Substitutions in a minibinder against a Turicimonas muris protein

The target was the UDP binding domain-containing protein from Turicimonas muris.

Target sequence: NPGDKQHTISTIVKVVSGIDEKSLVNISNLYKLIVRDVCLSSSIEVAEAAKLLENIQRDVNIALMNEIWSCLTRLDISTDEVLRVASTKWNFIKFHPGLVGGHCIAVDPYYLIEKAQEKGIVLPLVKQARVTNESIIFSLYRRILQILQFPNEGKRVLIKGLSFKPNVTDLRNSKVPALKILLEEVGVLVDVYDPLVSREQAKEAFNIDLSRIEEVSSVDYNLVVSPYDLSITTNP

Starting minibinder sequence: SREEDRAELERYARKFFRLFRAIMEGGFGYNREDRREMRSMMREMRRRFNDPNVWDEFFDFVFEFLYDLLAR

Computed backbone of the complex, before any changes:
């Protein structure tokens, strides 16, 4: 059935032409199939590479912000103020520092690095961005301890957020549980608040008992920390 | 000596990094042994090194270990 050939032929590939009459038709159909298949394969590969690039670009820009945050913090310059001033320029593309998590951003750069390495191609900027973004939790931990000052025991810290980025319920690869553990092992009392994440979700994924808004409102925290922009607010 | 203090600090940082990875890989809230060991180690390190620069040097080692893991 000719209509069934069109129906059963994928939208990817069709064969064109042949050597004798049937062969000219078959070869012509094969040529069209090869050309369309090559175009679709190139488009699929381009689409996949574009998706990787989108995530890698975000990862690199966040790494830049994390490196700058680390630098400014050690110079006692407010990153929030610097970003606010820089953002007054129309062409400034605003990214925030943060604990990078999730499936795509934390995984996609490694996928491309591995594929490039199979061909002897190095991606030093992409690799360094991964190192920077994986190390930032230690820079944040160090800064929190510095602000709290010794002794840390009994100091109270609120982490505002559990999901891997703001305004999502997705917990995949969140770095917040790691930060909570690090602080607890030096005697800090840590509460986590995320109004978009259910208590059941947090308990199942990370064994974290999310604080309720009324509990958070009644506590005088020594520090309030956001994992989404690395802001640290002292409580007077 | 400073060389001995630096070597000891590197050993603490290496143990910290190993424990951190084990805690992350072992699932949160289910790795009581590794967490207890980290707590003990951090307390011991703080008692032995009463120098504000200890944290800077400690985390410099941790960064080196992370770089070796991820960039190689």
């Amino acid at each position: 059935n000719p209509g069934d050939k069109q129906h059963t032929i994928s939208t990817i590939v069709k064969v064109v032409s042949g050597i004798d009459e049937k062969s000219l038709v078959n070869i012509s159909n094969l040529y069209k199939l090869i050309v369309r298949d090559v175009c679709l394969s190139s488009s699929i590969e381009v689409a996949e590479a574009a998706k990787l690039l989108e995530n890698i670009q975000r990862d690199v820009n966040i790494a830049l912000m994390n490196e700058i945050w680390s630098c400014l913090t050690r110079l006692d310059i407010s990153t929030d103020e610097v970003l606010r001033v820089a953002s007054t320029k129309w062409n400034f593309i605003k990214f925030h520092p943060g604990l990078v998590g999730g499936h795509c951003i934390a995984v996609d750069p490694y996928y491309l690095i591995e594929k490039a390495q199979e061909k002897g191609i190095v991606l030093p900027l992409v690799k360094q961005a991964r190192v920077t973004n994986e190390s930032i939790i230690f820079s944040l931990y160090r800064r929190i301890l510095q602000i709290l000052q010794f002794p840390n025991e009994g100091k109270r810290v609120l982490i505002k957020g559990l999901s891997f980025k703001p305004n999502v319920t997705d917990l995949r690869n969140s770095k917040v549980p790691a930060l909570k553990i690090l602080l607890e092992e030096v005697g800090v009392l840590v509460d986590v608040y995320d109004p978009l994440v259910s208590r059941e979700q947090a308990k199942e994924a990370f064994n974290i008992d999310l604080s309720r808004i009324e509990e958070v409102s009644s506590v005088d925290y020594n520090l309030v920390v956001s994992p989404y922009d690395l802001s640290i607010t002292t409580n007077p | 000596s400073r060389e001995e203090d630096r070597a000891e600090l590197e050993r603490y940082a290496r143990k910290f990094f190993r424990l951190f990875r084990a805690i992350m890989e072992g699932g949160f809230g289910y790795n009581r042994e590794d967490r207890r060991e980290m707590r003990s180690m951090m307390r011991e390190m703080r008692r032995r090194f009463n120098d504000p620069n200890v944290w800077d040097e400690f985390f410099d080692f941790v960064f080196e270990f992370l770089y070796d893991l991820l960039a190689r």

However plausible they seem, the structures and binding effects that follow were all computed, and none was measured.

1. The substitution I23→Y, in the binder's first helix, gave a far lower predicted affinity than the starting design. I23 had rested against the target's I181, but with tyrosine the binder could no longer be placed reliably on the target. The long, rigid ring may have been a poor fit where a compact hydrophobic side chain had sat. The starting design remained the running best.

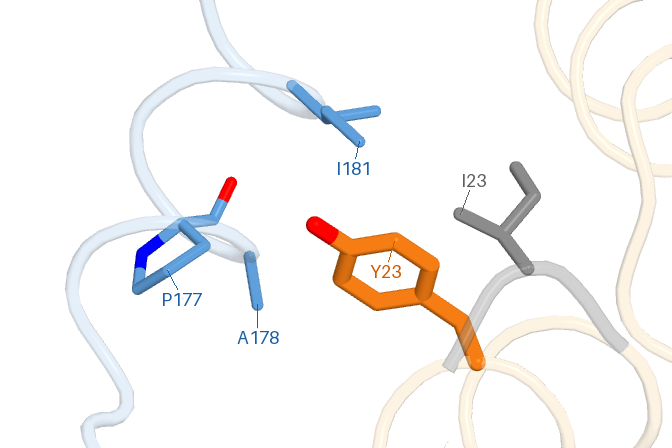
I23→Y beside target P177, A178 and I181, with the old side chain in gray, the new one in orange and the target's residues in blue. These views use one predicted model apiece and draw its polar contacts as dashes; the text goes by what most predictions agree on, which may be fewer bonds.

2. With R35→E, in the second helix, predicted affinity was far lower. The arginine had lain against target I181 and E185 and formed salt bridges with E184 and E185, whereas the variant had no dependable binding position. Reversing the charge presumably removed that attraction and may have added repulsion. The arginine stayed.

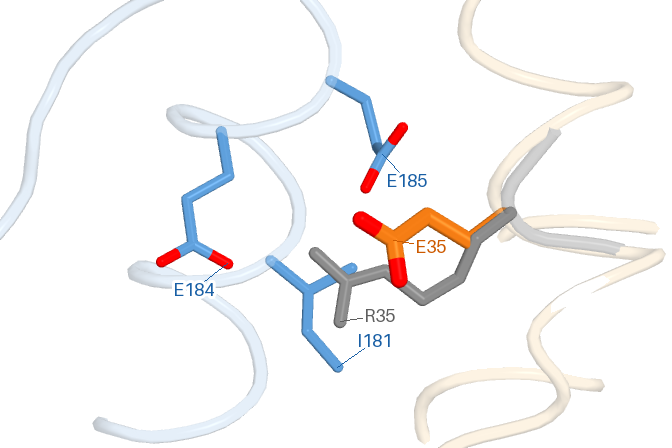
R35→E, laid onto the earlier design's pose, with target I181, E184 and E185.

3. F20→Y, in the first helix, raised the predicted affinity. The phenylalanine had touched target F138, A178 and L182, and the tyrosine held on to F138 and L182. An aromatic ring suits such hydrophobic neighbors, but the added hydroxyl showed no hydrogen bond to the target, so the contacts did not explain the gain. This variant became the running best.

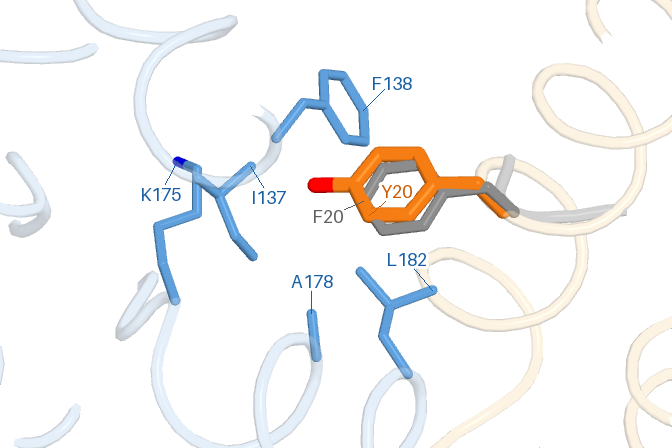
F20→Y among target I137, F138, K175, A178 and L182.

4. R35→L left the predicted affinity far below that of the running best. In place of arginine's contact with target I181 and its salt bridges to E184 and E185, there was again no trustworthy arrangement of the complex. Leucine carries no charge, so repulsion could not account for both results at this position. The likelier common cause was the loss of a long, positive side chain able to reach the glutamates. The substitution was dropped.

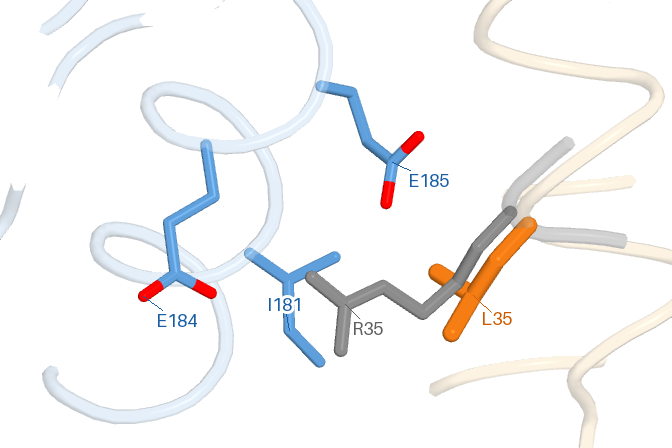
R35→L next to target I181, E184 and E185.

5. Predicted affinity was lower for R39→N, one turn along the second helix. The asparagine still touched target E185, but it replaced arginine's salt bridge with a hydrogen bond to that residue's backbone. A neutral amide was apparently an incomplete replacement for a charge pair, and R39 was retained.

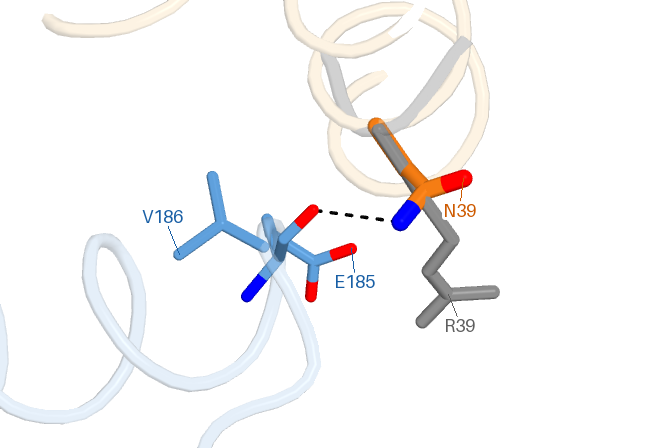
R39→N with target E185 and V186.

6. I23→N brought a large fall in predicted affinity. Where isoleucine had met target I181, asparagine made no lasting contact. Binder Y20 also lost target L182, although binder R46 picked up V186. A small polar side chain offers little to a hydrophobic partner, and together with the tyrosine result this suggested that both shape and nonpolar character mattered here. The running best stood.

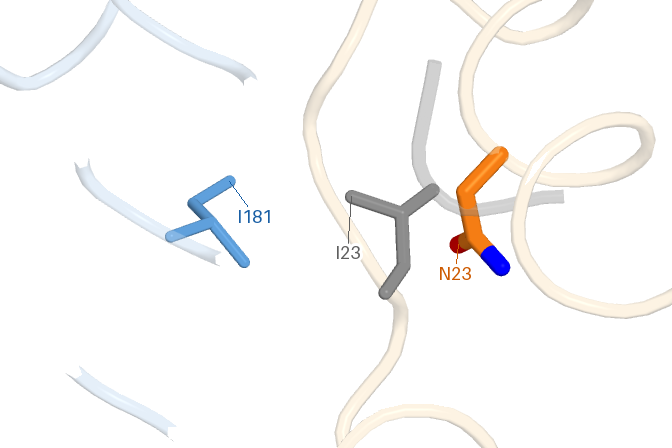
I23→N facing target I181.

7. D56→E, in the third helix, left the predicted affinity essentially unchanged. In the running best, the aspartate formed salt bridges with target R74 and R142, and glutamate made the same ones. Those flexible arginines could probably accommodate an acid of either length. With nothing gained, D56 stayed.

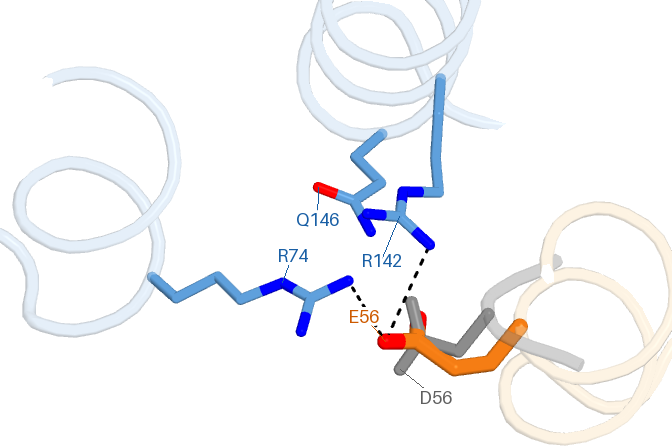
D56→E with target R74, R142 and Q146.

8. For M38→A, in the second helix, the predicted affinity was much lower. Methionine had leaned on target E185, which alanine hardly reached. Binder Y20 lost L182, and binder F28 and R35 both lost I181, while binder I23 gained A178 and A71 gained K127. The spread of these changes suggested that methionine's bulk helped seat its neighbors against the target. The variant was set aside.

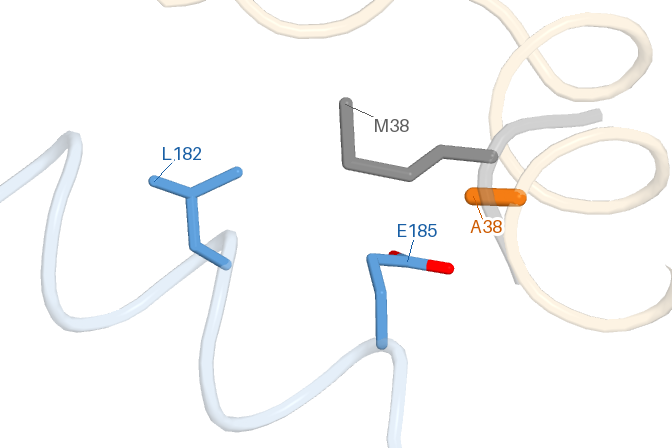
M38→A near target L182 and E185.

9. Y67→W, late in the third helix, made little difference to the predicted affinity. Tryptophan preserved tyrosine's contact with target V131 and extended to Q128. Either ring seemed able to cover the valine, and the extra reach brought no evident benefit, so Y67 was kept.

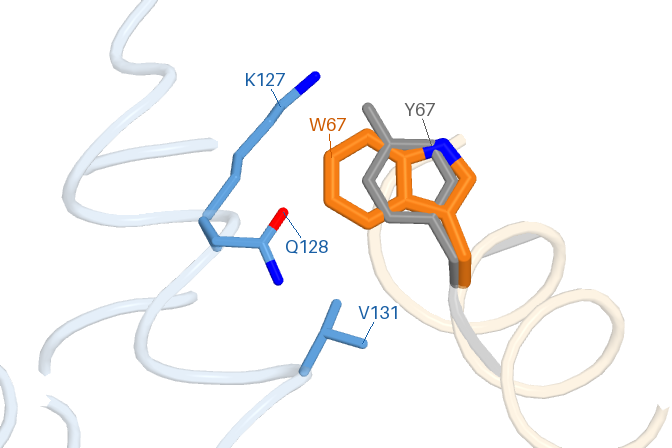
Y67→W beside target K127, Q128 and V131.

10. Next door, L66→P lowered the predicted affinity. Leucine had lain across target E134 and S135, and proline retained only S135. Binder F59 lost F138 and binder D56 lost its salt bridge to R74, though binder F17 now met F138 and D60 paired with R142. Proline cannot donate a backbone hydrogen bond, so a distorted third helix could explain this reshuffling. It was not carried forward.

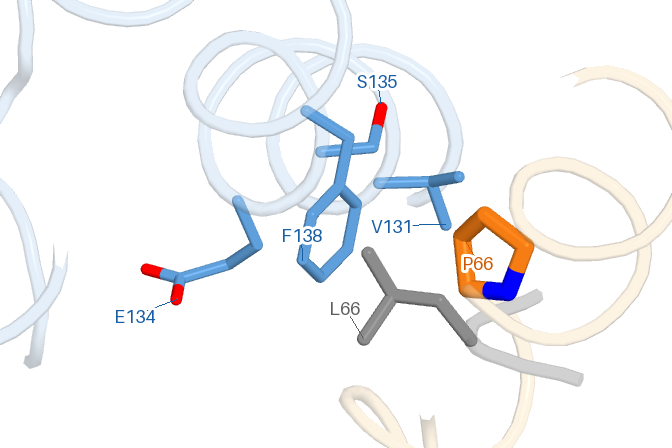
L66→P with target V131, E134, S135 and F138.

11. Y67→I came out with a lower predicted affinity than the running best. Isoleucine only grazed target V131, which tyrosine had covered. The salt bridge from binder D56 to R74 disappeared, while binder R46 gained contact with V186 and a hydrogen bond to its backbone. Since tryptophan had been tolerated, this position probably needed the reach of a large ring. The tyrosine remained.

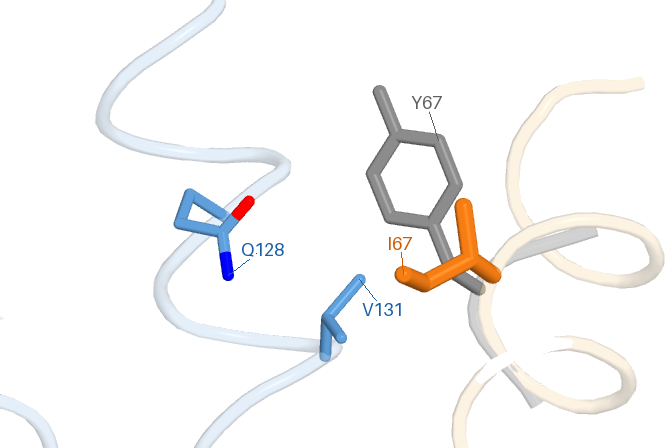
Y67→I opposite target Q128 and V131.

12. After I23→F, predicted affinity was far lower, even though phenylalanine kept isoleucine's contact with target I181 and added A178. Binder M24 moved from A178 to K175, Y20 lost L182, D56 lost its salt bridge to R74, and R46 gained V186. The ring may have won its own contacts by displacing its neighbors. Being hydrophobic was apparently not enough: this site had accepted neither aromatic rings nor a small amide, and isoleucine stayed.

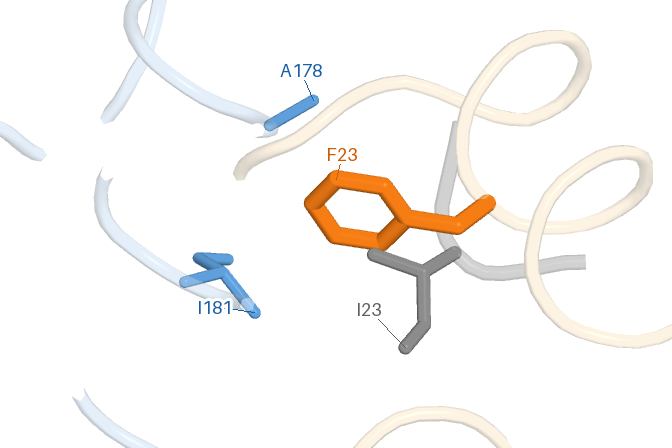
I23→F against target A178 and I181.

13. R46→Q, in the second helix, yielded a higher predicted affinity. Like the arginine, glutamine touched F150 and hydrogen-bonded to N152 in a target loop. Arginine's initial salt bridge to target E153 was already absent in the running best, so its charge may have been dispensable.

The contact changes lay elsewhere. Y30, in a binder loop, settled against target I181 and hydrogen-bonded to E185, and binder I23 gained A178. Meanwhile, binder M24 lost A178 and F28 lost P177 and A178. This rearrangement may have supplied the gain, though its link to the distant glutamine was unclear. The variant, carrying F20→Y/R46→Q, became the running best.

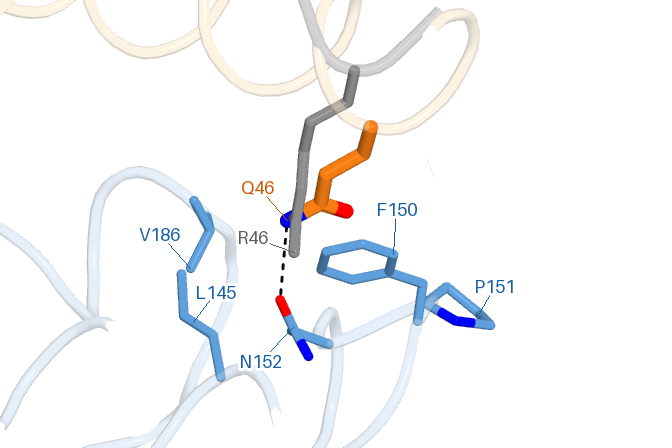
R46→Q with target L145, F150, P151, N152 and V186.

14. Predicted affinity held about level with L66→V. Valine exchanged leucine's contacts with target E134 and S135 for the hydrophobic V131 and F138, apparently an even trade. That supported the idea that proline's cost had come from the backbone more than from losing E134. The running best kept its leucine.

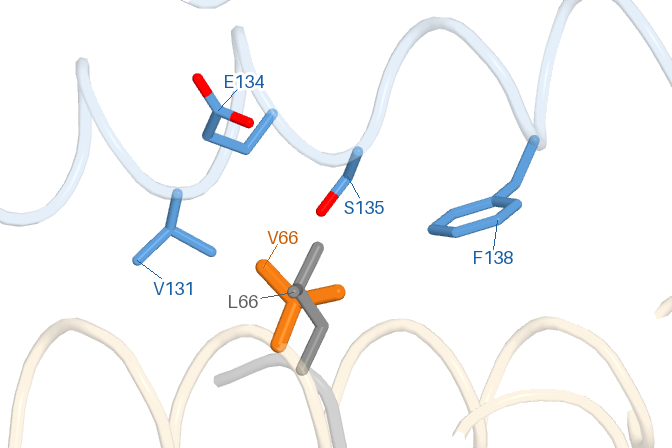
L66→V among target V131, E134, S135 and F138.

15. F63→V, also in the third helix, produced much the same predicted affinity as the running best. Phenylalanine had touched target V131 and S135, whereas valine touched only S135. The ring's contact with V131 seemed to add little, perhaps because binder Y67 and L70 also covered that residue. The substitution was not adopted.

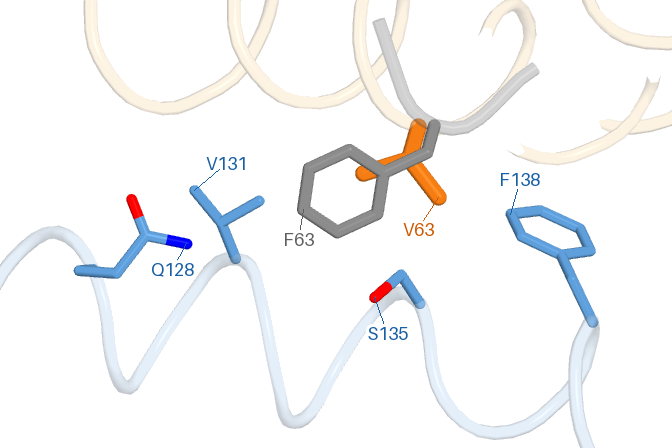
F63→V with target Q128, V131, S135 and F138.

The best design overall was variant 13, with F20→Y/R46→Q. Its predicted affinity was far higher than the starting design's, and its interface was modelled with confidence.

Final minibinder sequence: SREEDRAELERYARKFFRLYRAIMEGGFGYNREDRREMRSMMREMQRRFNDPNVWDEFFDFVFEFLYDLLAR

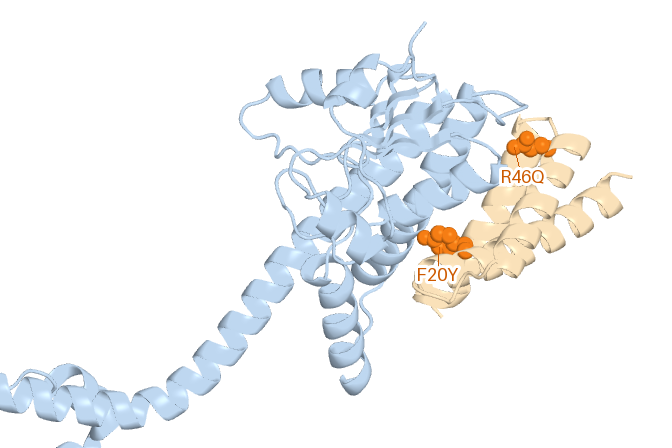
The whole final complex, with the target in pale blue, the binder in pale orange and the side chains changed by F20→Y/R46→Q as orange spheres.

So what did this target want from a binder? The predictions favored a close fit along the target helix bearing A178, I181, L182 and E185. That meant a compact, branched hydrophobic residue at binder position 23, the bulk of methionine at 38, and arginines at 35 and 39 facing E185, with binder Y30 adding a hydrogen bond. Aromatic rings or asparagine at 23, alanine at 38 and loss of either arginine were the things to avoid.

Around target F138, Y141 and L182, the predictions favored tyrosine over phenylalanine at binder position 20. Binder F16, M42, F59 and V62 also covered this hydrophobic surface, although their importance was never tested. At the target's F150 and N152 loop, neutral glutamine at binder position 46 was preferred to arginine.

The binder's third helix was more forgiving. Either acid served at position 56, opposite target R74 and R142, and valine was tolerated at 63 or 66. Even there, the predictions favored keeping proline out of position 66 and keeping a large aromatic ring at 67 to cover target V131.